Interviewer: The starting design is an antibody Fv directed at a bacterial thioredoxin family protein.

The target sequence is: MKITILGPGCARCHETHDLVLEVLAENAIEADVEFVTDRGEIDRAGITATPAVIVDERLMVLGRVPRRGEVEGWLVPGKEIDRWWTRKR

The starting design is: VH: QITLKESGPTLVKPTQTLTLTCSFSGFSLSTPGMGVGWIRQPPGKALEWLALIWSSDNKWHTTSLKTRLTISKDTSKNQVVLTMTNMDPVDTATYYCARFGGGDGDDPAGLDIWGQGTTVTVSS VL: ELVLTQPPSVSAAPGQKVTISCSGSSSVIRYNFISWYQQLPGTAPKLLIYDNSNRPSGIPDRFSGSKSGTSATLGITGLQTGDEADYYCGTRDFVTESIVFGGGTELTVL

How does it sit?

Designer: All the structures and binding effects here are computed, not measured. HC and LC mark the binder's heavy and light chains, numbered sequentially along each chain rather than by an antibody scheme.

HC L52, W54, W60 and F100 gather around target W84, joined by LC I99. In the first light-chain binding loop, CDR-L1, LC Y31 lies against target A45, I47, I54 and L59. In CDR-L3, LC F94 and V95 cover the target strand from R58 to M60. LC D51 forms a salt bridge with target R87.

Interviewer: That is our working design, then. The first candidate combines LC S27G and F33L in CDR-L1. The serine grazes target G46 and L59, and the phenylalanine rests on target R58. What is the expected outcome?

Designer: Probably unchanged binding, so neither replacement is kept. LC G27 still grazes target G46, and LC L33 still meets target R58, suggesting that contact needs no ring. LC F94 loses target W85 and LC V95 loses target L59, at no evident net cost.

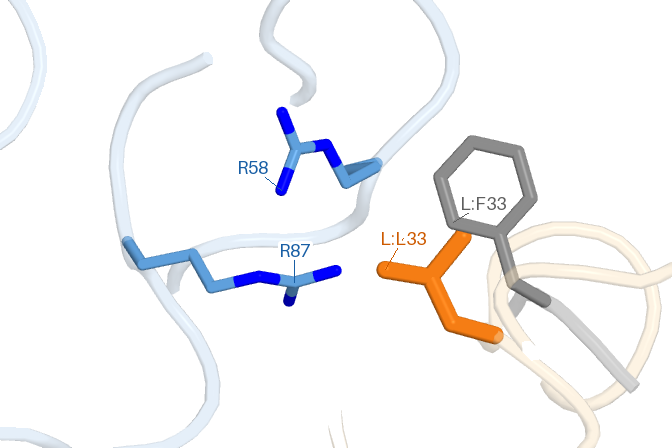
LC F33L beside target R58 and R87, with the old side chain gray, the new one orange and target residues blue. Dashes in these pictures mark polar contacts in a single prediction; the text counts only contacts that most of the models share.

Interviewer: LC F94 contacts target R58, M60 and W85, and LC V95 contacts target L59. With LC F94V and V95Q, how would the binder fare?

Designer: Likely better, and both enter the working design. LC V94 lies along target L59, M60 and V61, while LC Q95 brushes target L62. LC Y31 gains contact with target E57 and a backbone-to-backbone hydrogen bond with target L59, and HC W54 reaches target R83. LC R30 and Y31 give up their hydrogen bonds to target R44 and A45. The compact valine may fit the strand better, but either replacement could be responsible.

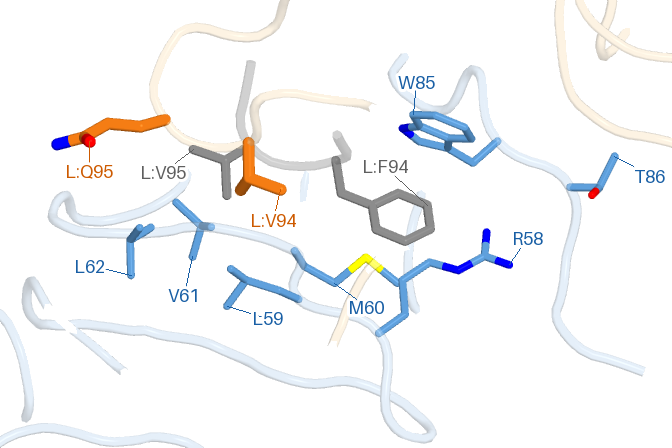
LC F94V and V95Q with target R58 through L62, W85 and T86.

Interviewer: HC N58, in CDR-H2, only skims target D82. Does HC N58Y undermine the working design?

Designer: No, it is predicted to keep pace, and the asparagine stays. The tyrosine also just skims target D82, so its ring seems to find little to cover. LC R30 and Y31 gain hydrogen bonds to the backbone of target A45, while LC Y31 leaves target E57.

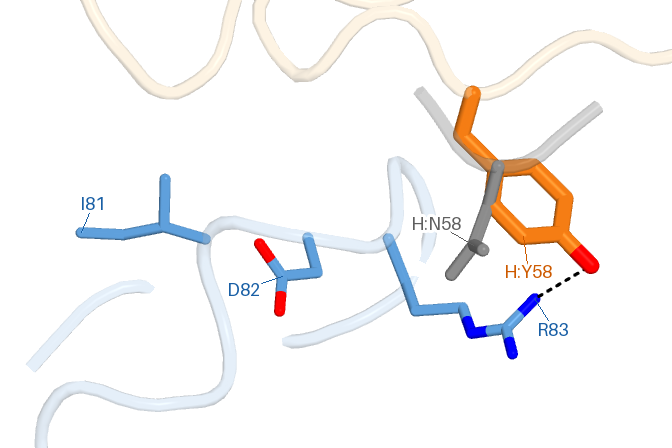
HC N58Y near target I81, D82 and R83.

Interviewer: LC R30 has glancing contact with target R44, A45 and E57. What should we expect from LC R30Y?

Designer: Probably the same binding, so it is not adopted. The tyrosine brushes target E57, and LC Y31 hydrogen-bonds to the backbone of target A45. This position seems too peripheral for its charge to matter much.

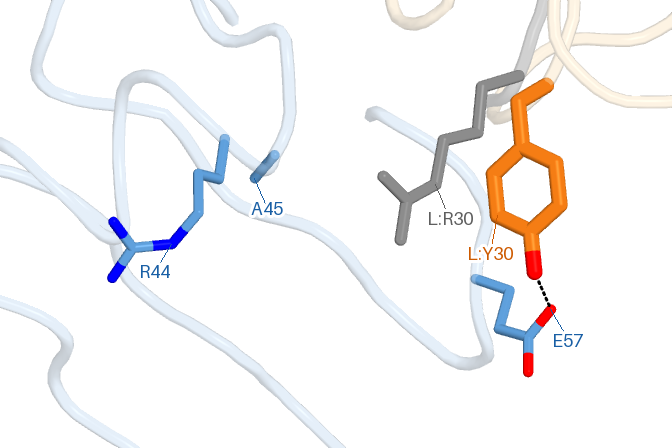
LC R30Y near target R44, A45 and E57.

Interviewer: HC L52 touches target W84. LC Y31 lies against target I54, E57 and L59, with that backbone bond to L59. How would HC L52I with LC Y31K compare?

Designer: Likely far worse, and both are dropped. No reliable binding arrangement emerges, so I cannot describe new contacts. Putting a charged, flexible lysine where a ring covers hydrophobic residues is a plausible cause, though the isoleucine could contribute.

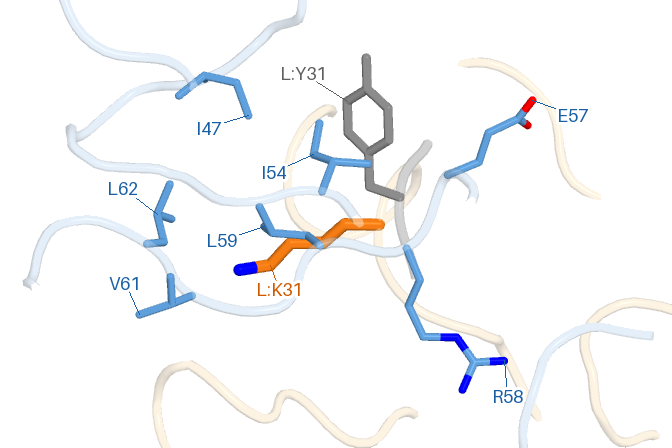
LC Y31K, overlaid on the working design's pose, with target I47, I54, E57 and L59.

Interviewer: LC R30 skims target R44, A45 and E57, while LC V94 lies along target L59, M60 and V61. Does LC R30V with LC V94F undercut what already works?

Designer: Yes, predicted binding is worse, so both are left out. The models settle on no trustworthy placement, leaving the new contacts unknown. Since LC 30 tolerates tyrosine, I suspect the returning phenylalanine is too bulky for the strand, but this pair cannot separate the two effects.

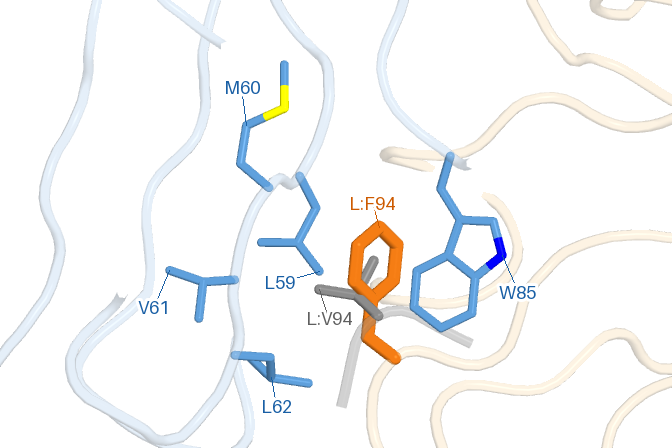
LC V94F with target L59, M60, V61, L62 and W85.

Interviewer: Another candidate pairs LC Y31N with LC Q95L, replacing the tyrosine on target I54, E57 and L59 and the glutamine that brushes target L62. What is the expected outcome?

Designer: Probably much weaker binding, and we keep neither. The placement is again uncertain. Asparagine may be too small and polar to cover target I54 and L59. This candidate and the one with LC Y31K both lose the tyrosine, which is suggestive, but neither pair isolates it.

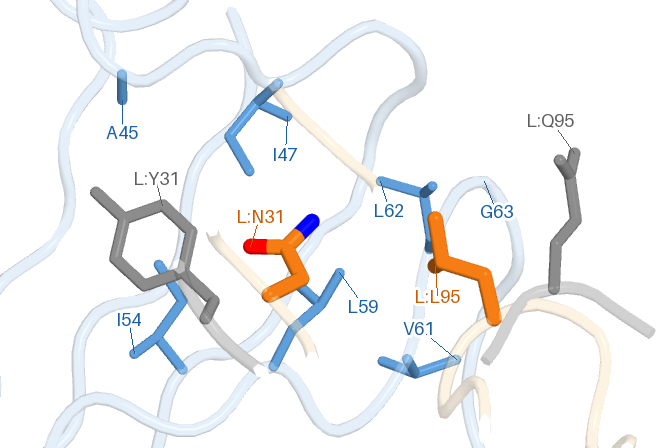
LC Y31N and Q95L, overlaid on the working design's pose, with target A45, I47, I54, L59 and L62.

Interviewer: How would the binder do with LC Y31R alone, replacing the ring that rests on target I54, E57 and L59?

Designer: Likely worse, so the tyrosine stays. There is no dependable pose, but this candidate isolates the position. With the lysine and asparagine candidates, it suggests that this largely hydrophobic patch prefers an aromatic ring to a charged or small polar group.

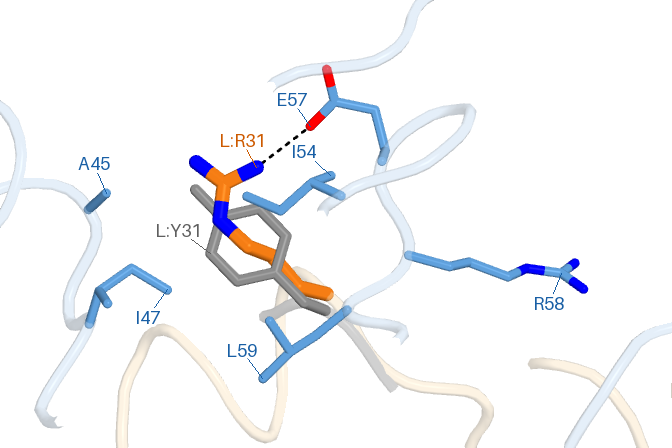
LC Y31R with target A45, I47, I54, E57, R58 and L59.

Interviewer: HC A109, in CDR-H3, has no consistent target contact. How would HC A109S fare?

Designer: Likely on par with the working design, which keeps its alanine. The serine makes no lasting contact either, so its hydroxyl apparently finds no partner on the target.

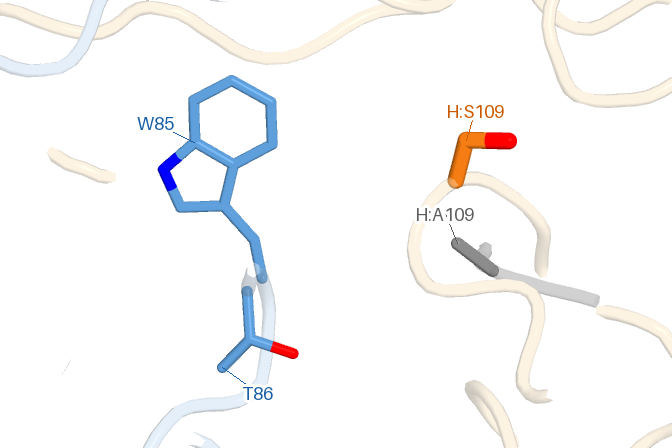
HC A109S near target W85 and T86.

Interviewer: LC R92, in CDR-L3, leans on target W84 and W85. Does LC R92K compromise binding?

Designer: No, it holds level in the predictions, and is not carried forward. Lysine meets both tryptophans, plausibly because it too offers a long chain with a positive tip. LC R30 and Y31 gain hydrogen bonds to the backbone of target A45, and LC Y31 loses target E57.

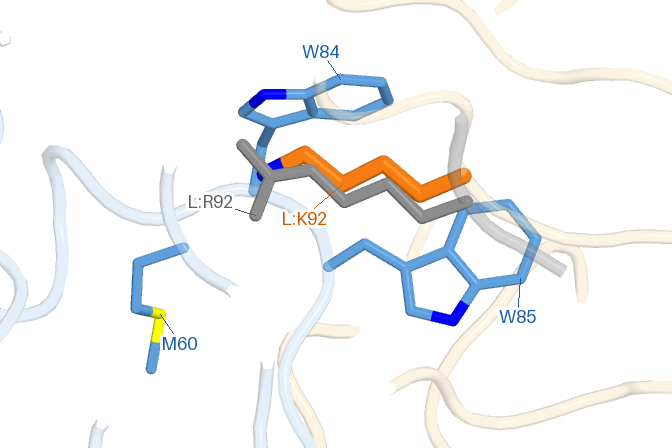
LC R92K with target M60, W84 and W85.

Interviewer: HC G110, also in CDR-H3, does not reliably reach the target. What is the forecast for HC G110A?

Designer: Probably unchanged binding, so the glycine remains. Alanine stays clear of the target too, and the loop seems to tolerate its methyl group. Elsewhere, LC Y31 picks up the hydrogen bond to target A45.

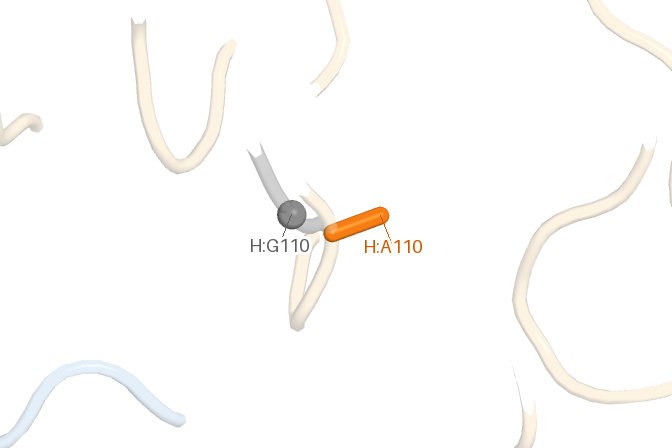
HC G110A, with no target residue close enough to be drawn.

Interviewer: LC N32, in CDR-L1, likewise lacks a regular target contact. Were the binder to carry LC N32V, how would it do?

Designer: Likely far better, and this becomes the working design. The valine itself makes no persistent contact, so direct packing does not explain the gain. LC V28 now settles against target L59 and L62, and HC D107 meets target K88, while LC Y31 leaves target E57. My inference is that valine favors a loop shape that presents its neighbors better.

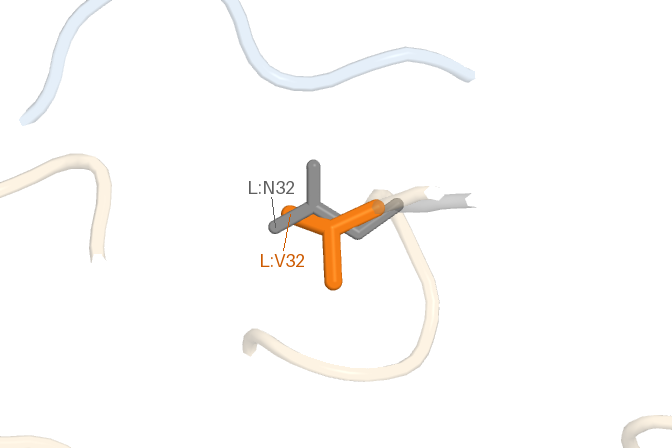
LC N32V, with no target residue near enough to be shown.

Interviewer: HC W60, in CDR-H2, sits against target W84. Does HC W60Y undermine what the working design does well?

Designer: No, it is predicted to build on it, and we keep it. Tyrosine retains target W84 and adds a hydrogen bond to target D82. The pose shifts: HC W54 and N58 close on target D82, and the backbone of HC G102 bonds to target R83. HC D107 releases target K88, and LC R92 releases target W85. A ring bearing a hydroxyl seems well suited to a site with both a tryptophan and an aspartate.

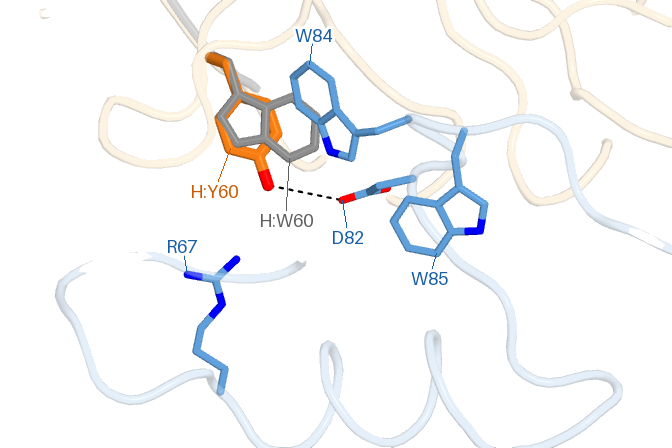
HC W60Y with target R67, D82, W84 and W85.

Interviewer: HC W54 now spans target D82, R83 and W84, and LC Q95 rests on target L62. What do you expect from HC W54F with LC Q95P?

Designer: Probably weaker binding, so both are set aside. The proline keeps target L62, and the phenylalanine keeps target D82 and W84 but not R83. HC G102 loses its bond to target R83, and LC F33 loses target W85. Either the smaller ring or proline's constraint on the backbone could be to blame.

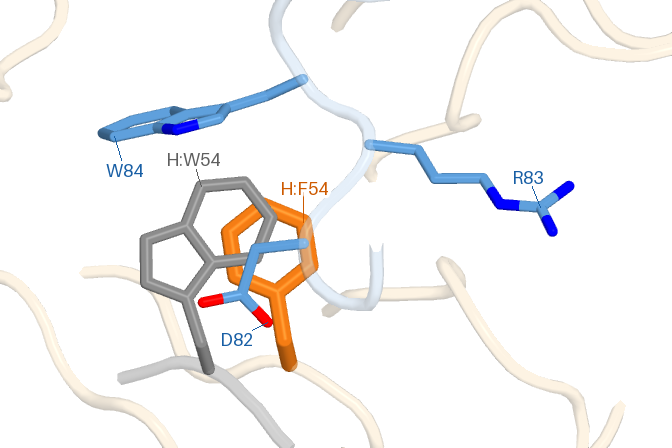
HC W54F with target D82, R83 and W84.

Interviewer: HC L52 contacts target W84. LC E97, in CDR-L3, forms a salt bridge with target R64 but lies near the like-charged target E70. How would HC L52W with LC E97Y fare?

Designer: Likely far worse, and neither is retained. HC W52 still meets target W84. LC Y97 hydrogen-bonds to target R64 and E70 and lies against target R64, W84 and W85. HC G33 and LC R92 gain bonds to the target backbone, but HC W54 and G102 lose target R83, and HC A109 loses target W85. The missing salt bridge or crowding by the tryptophan may outweigh the new contacts.

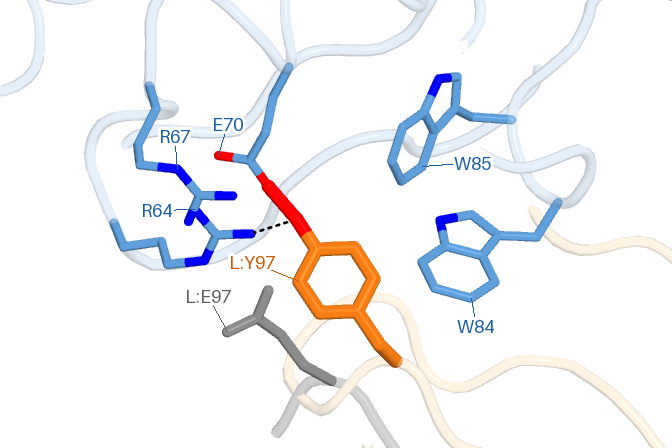
LC E97Y with target R64, R67, E70, W84 and W85.

Interviewer: Does LC E97W alone, replacing that partner of target R64, set the working design back?

Designer: Yes, by a large predicted margin, so the glutamate stays. Tryptophan lies against target R64, E70 and W84, and LC R92 regains target W85. Both aromatic replacements here add packing but remove the salt bridge, suggesting that the charge matters, that bulk is unwelcome, or both.

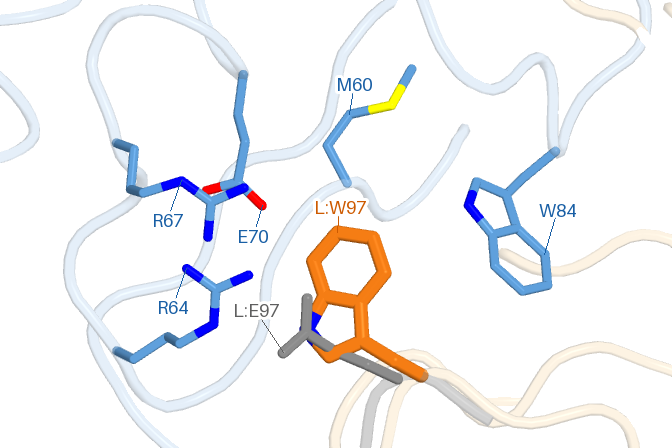
LC E97W with target M60, R64, R67, E70 and W84.

Interviewer: LC V28 covers target L59 and L62, and HC W54 covers target D82 through W84. What is the expected outcome of HC W54F with LC V28N?

Designer: Probably diminished binding, and the working design stands. The asparagine keeps target L59 and hydrogen-bonds to target T48, but loses target L62. LC I99 loses target W84, while LC R92 gains target W85. Here the phenylalanine keeps all the tryptophan's partners, so losing target R83 cannot explain both HC W54F candidates. Reduced hydrophobic coverage at either position may be the cost.

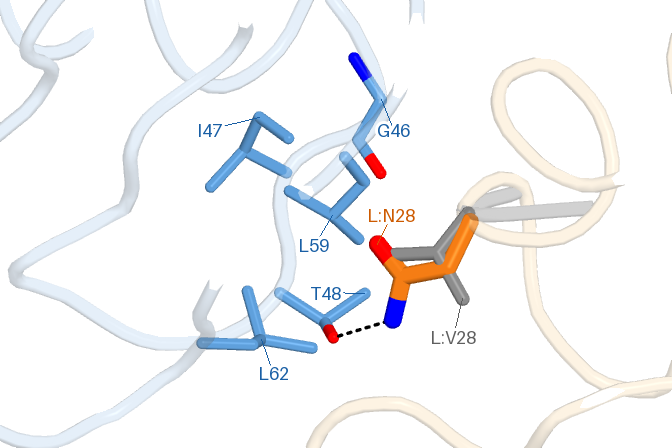
LC V28N with target G46, I47, T48, L59 and L62.

Interviewer: Which design ranks best overall?

Designer: The one carrying HC W60Y with LC N32V, F94V and V95Q. It is predicted to bind far better than the start, with a confidently modelled interface.

Its sequence is: VH: QITLKESGPTLVKPTQTLTLTCSFSGFSLSTPGMGVGWIRQPPGKALEWLALIWSSDNKYHTTSLKTRLTISKDTSKNQVVLTMTNMDPVDTATYYCARFGGGDGDDPAGLDIWGQGTTVTVSS VL: ELVLTQPPSVSAAPGQKVTISCSGSSSVIRYVFISWYQQLPGTAPKLLIYDNSNRPSGIPDRFSGSKSGTSATLGITGLQTGDEADYYCGTRDVQTESIVFGGGTELTVL

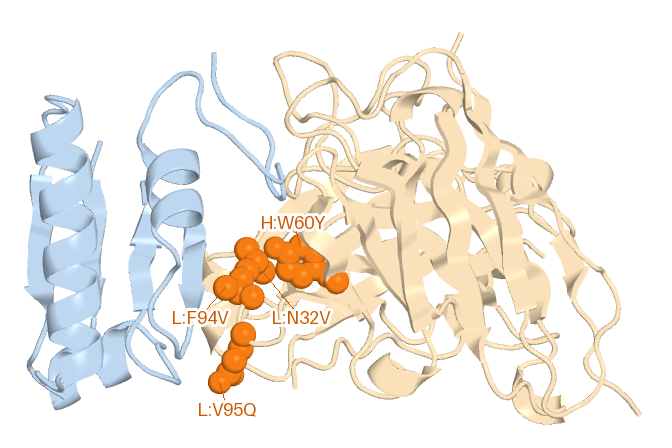
The whole final complex, with the target pale blue, the binder pale orange and side chains that differ from the start as orange spheres.

Interviewer: What does this target want from a binder?

Designer: The predictions favor covering two regions. Target W84 is enclosed by aromatic and aliphatic side chains at HC L52, W54, Y60 and F100 and LC I99, with arginine or lysine at LC 92. Polar partners border it: HC S56, N58 and Y60 hydrogen-bond to target D82, and HC D104 pairs with target R87.

Around the target strand from L59 to L62, they favor tyrosine at LC 31 and apparently compact hydrophobic residues at LC 28 and 94, though the evidence for those two comes from paired replacements. They also favor valine at LC 32, perhaps to shape the loop, and glutamate at LC 97 facing target R64.

They argue against charged or small polar residues at LC 31, large aromatics at LC 97 and, less certainly, a smaller ring at HC 54. Extra packing does not appear to compensate for losing a well-placed salt bridge.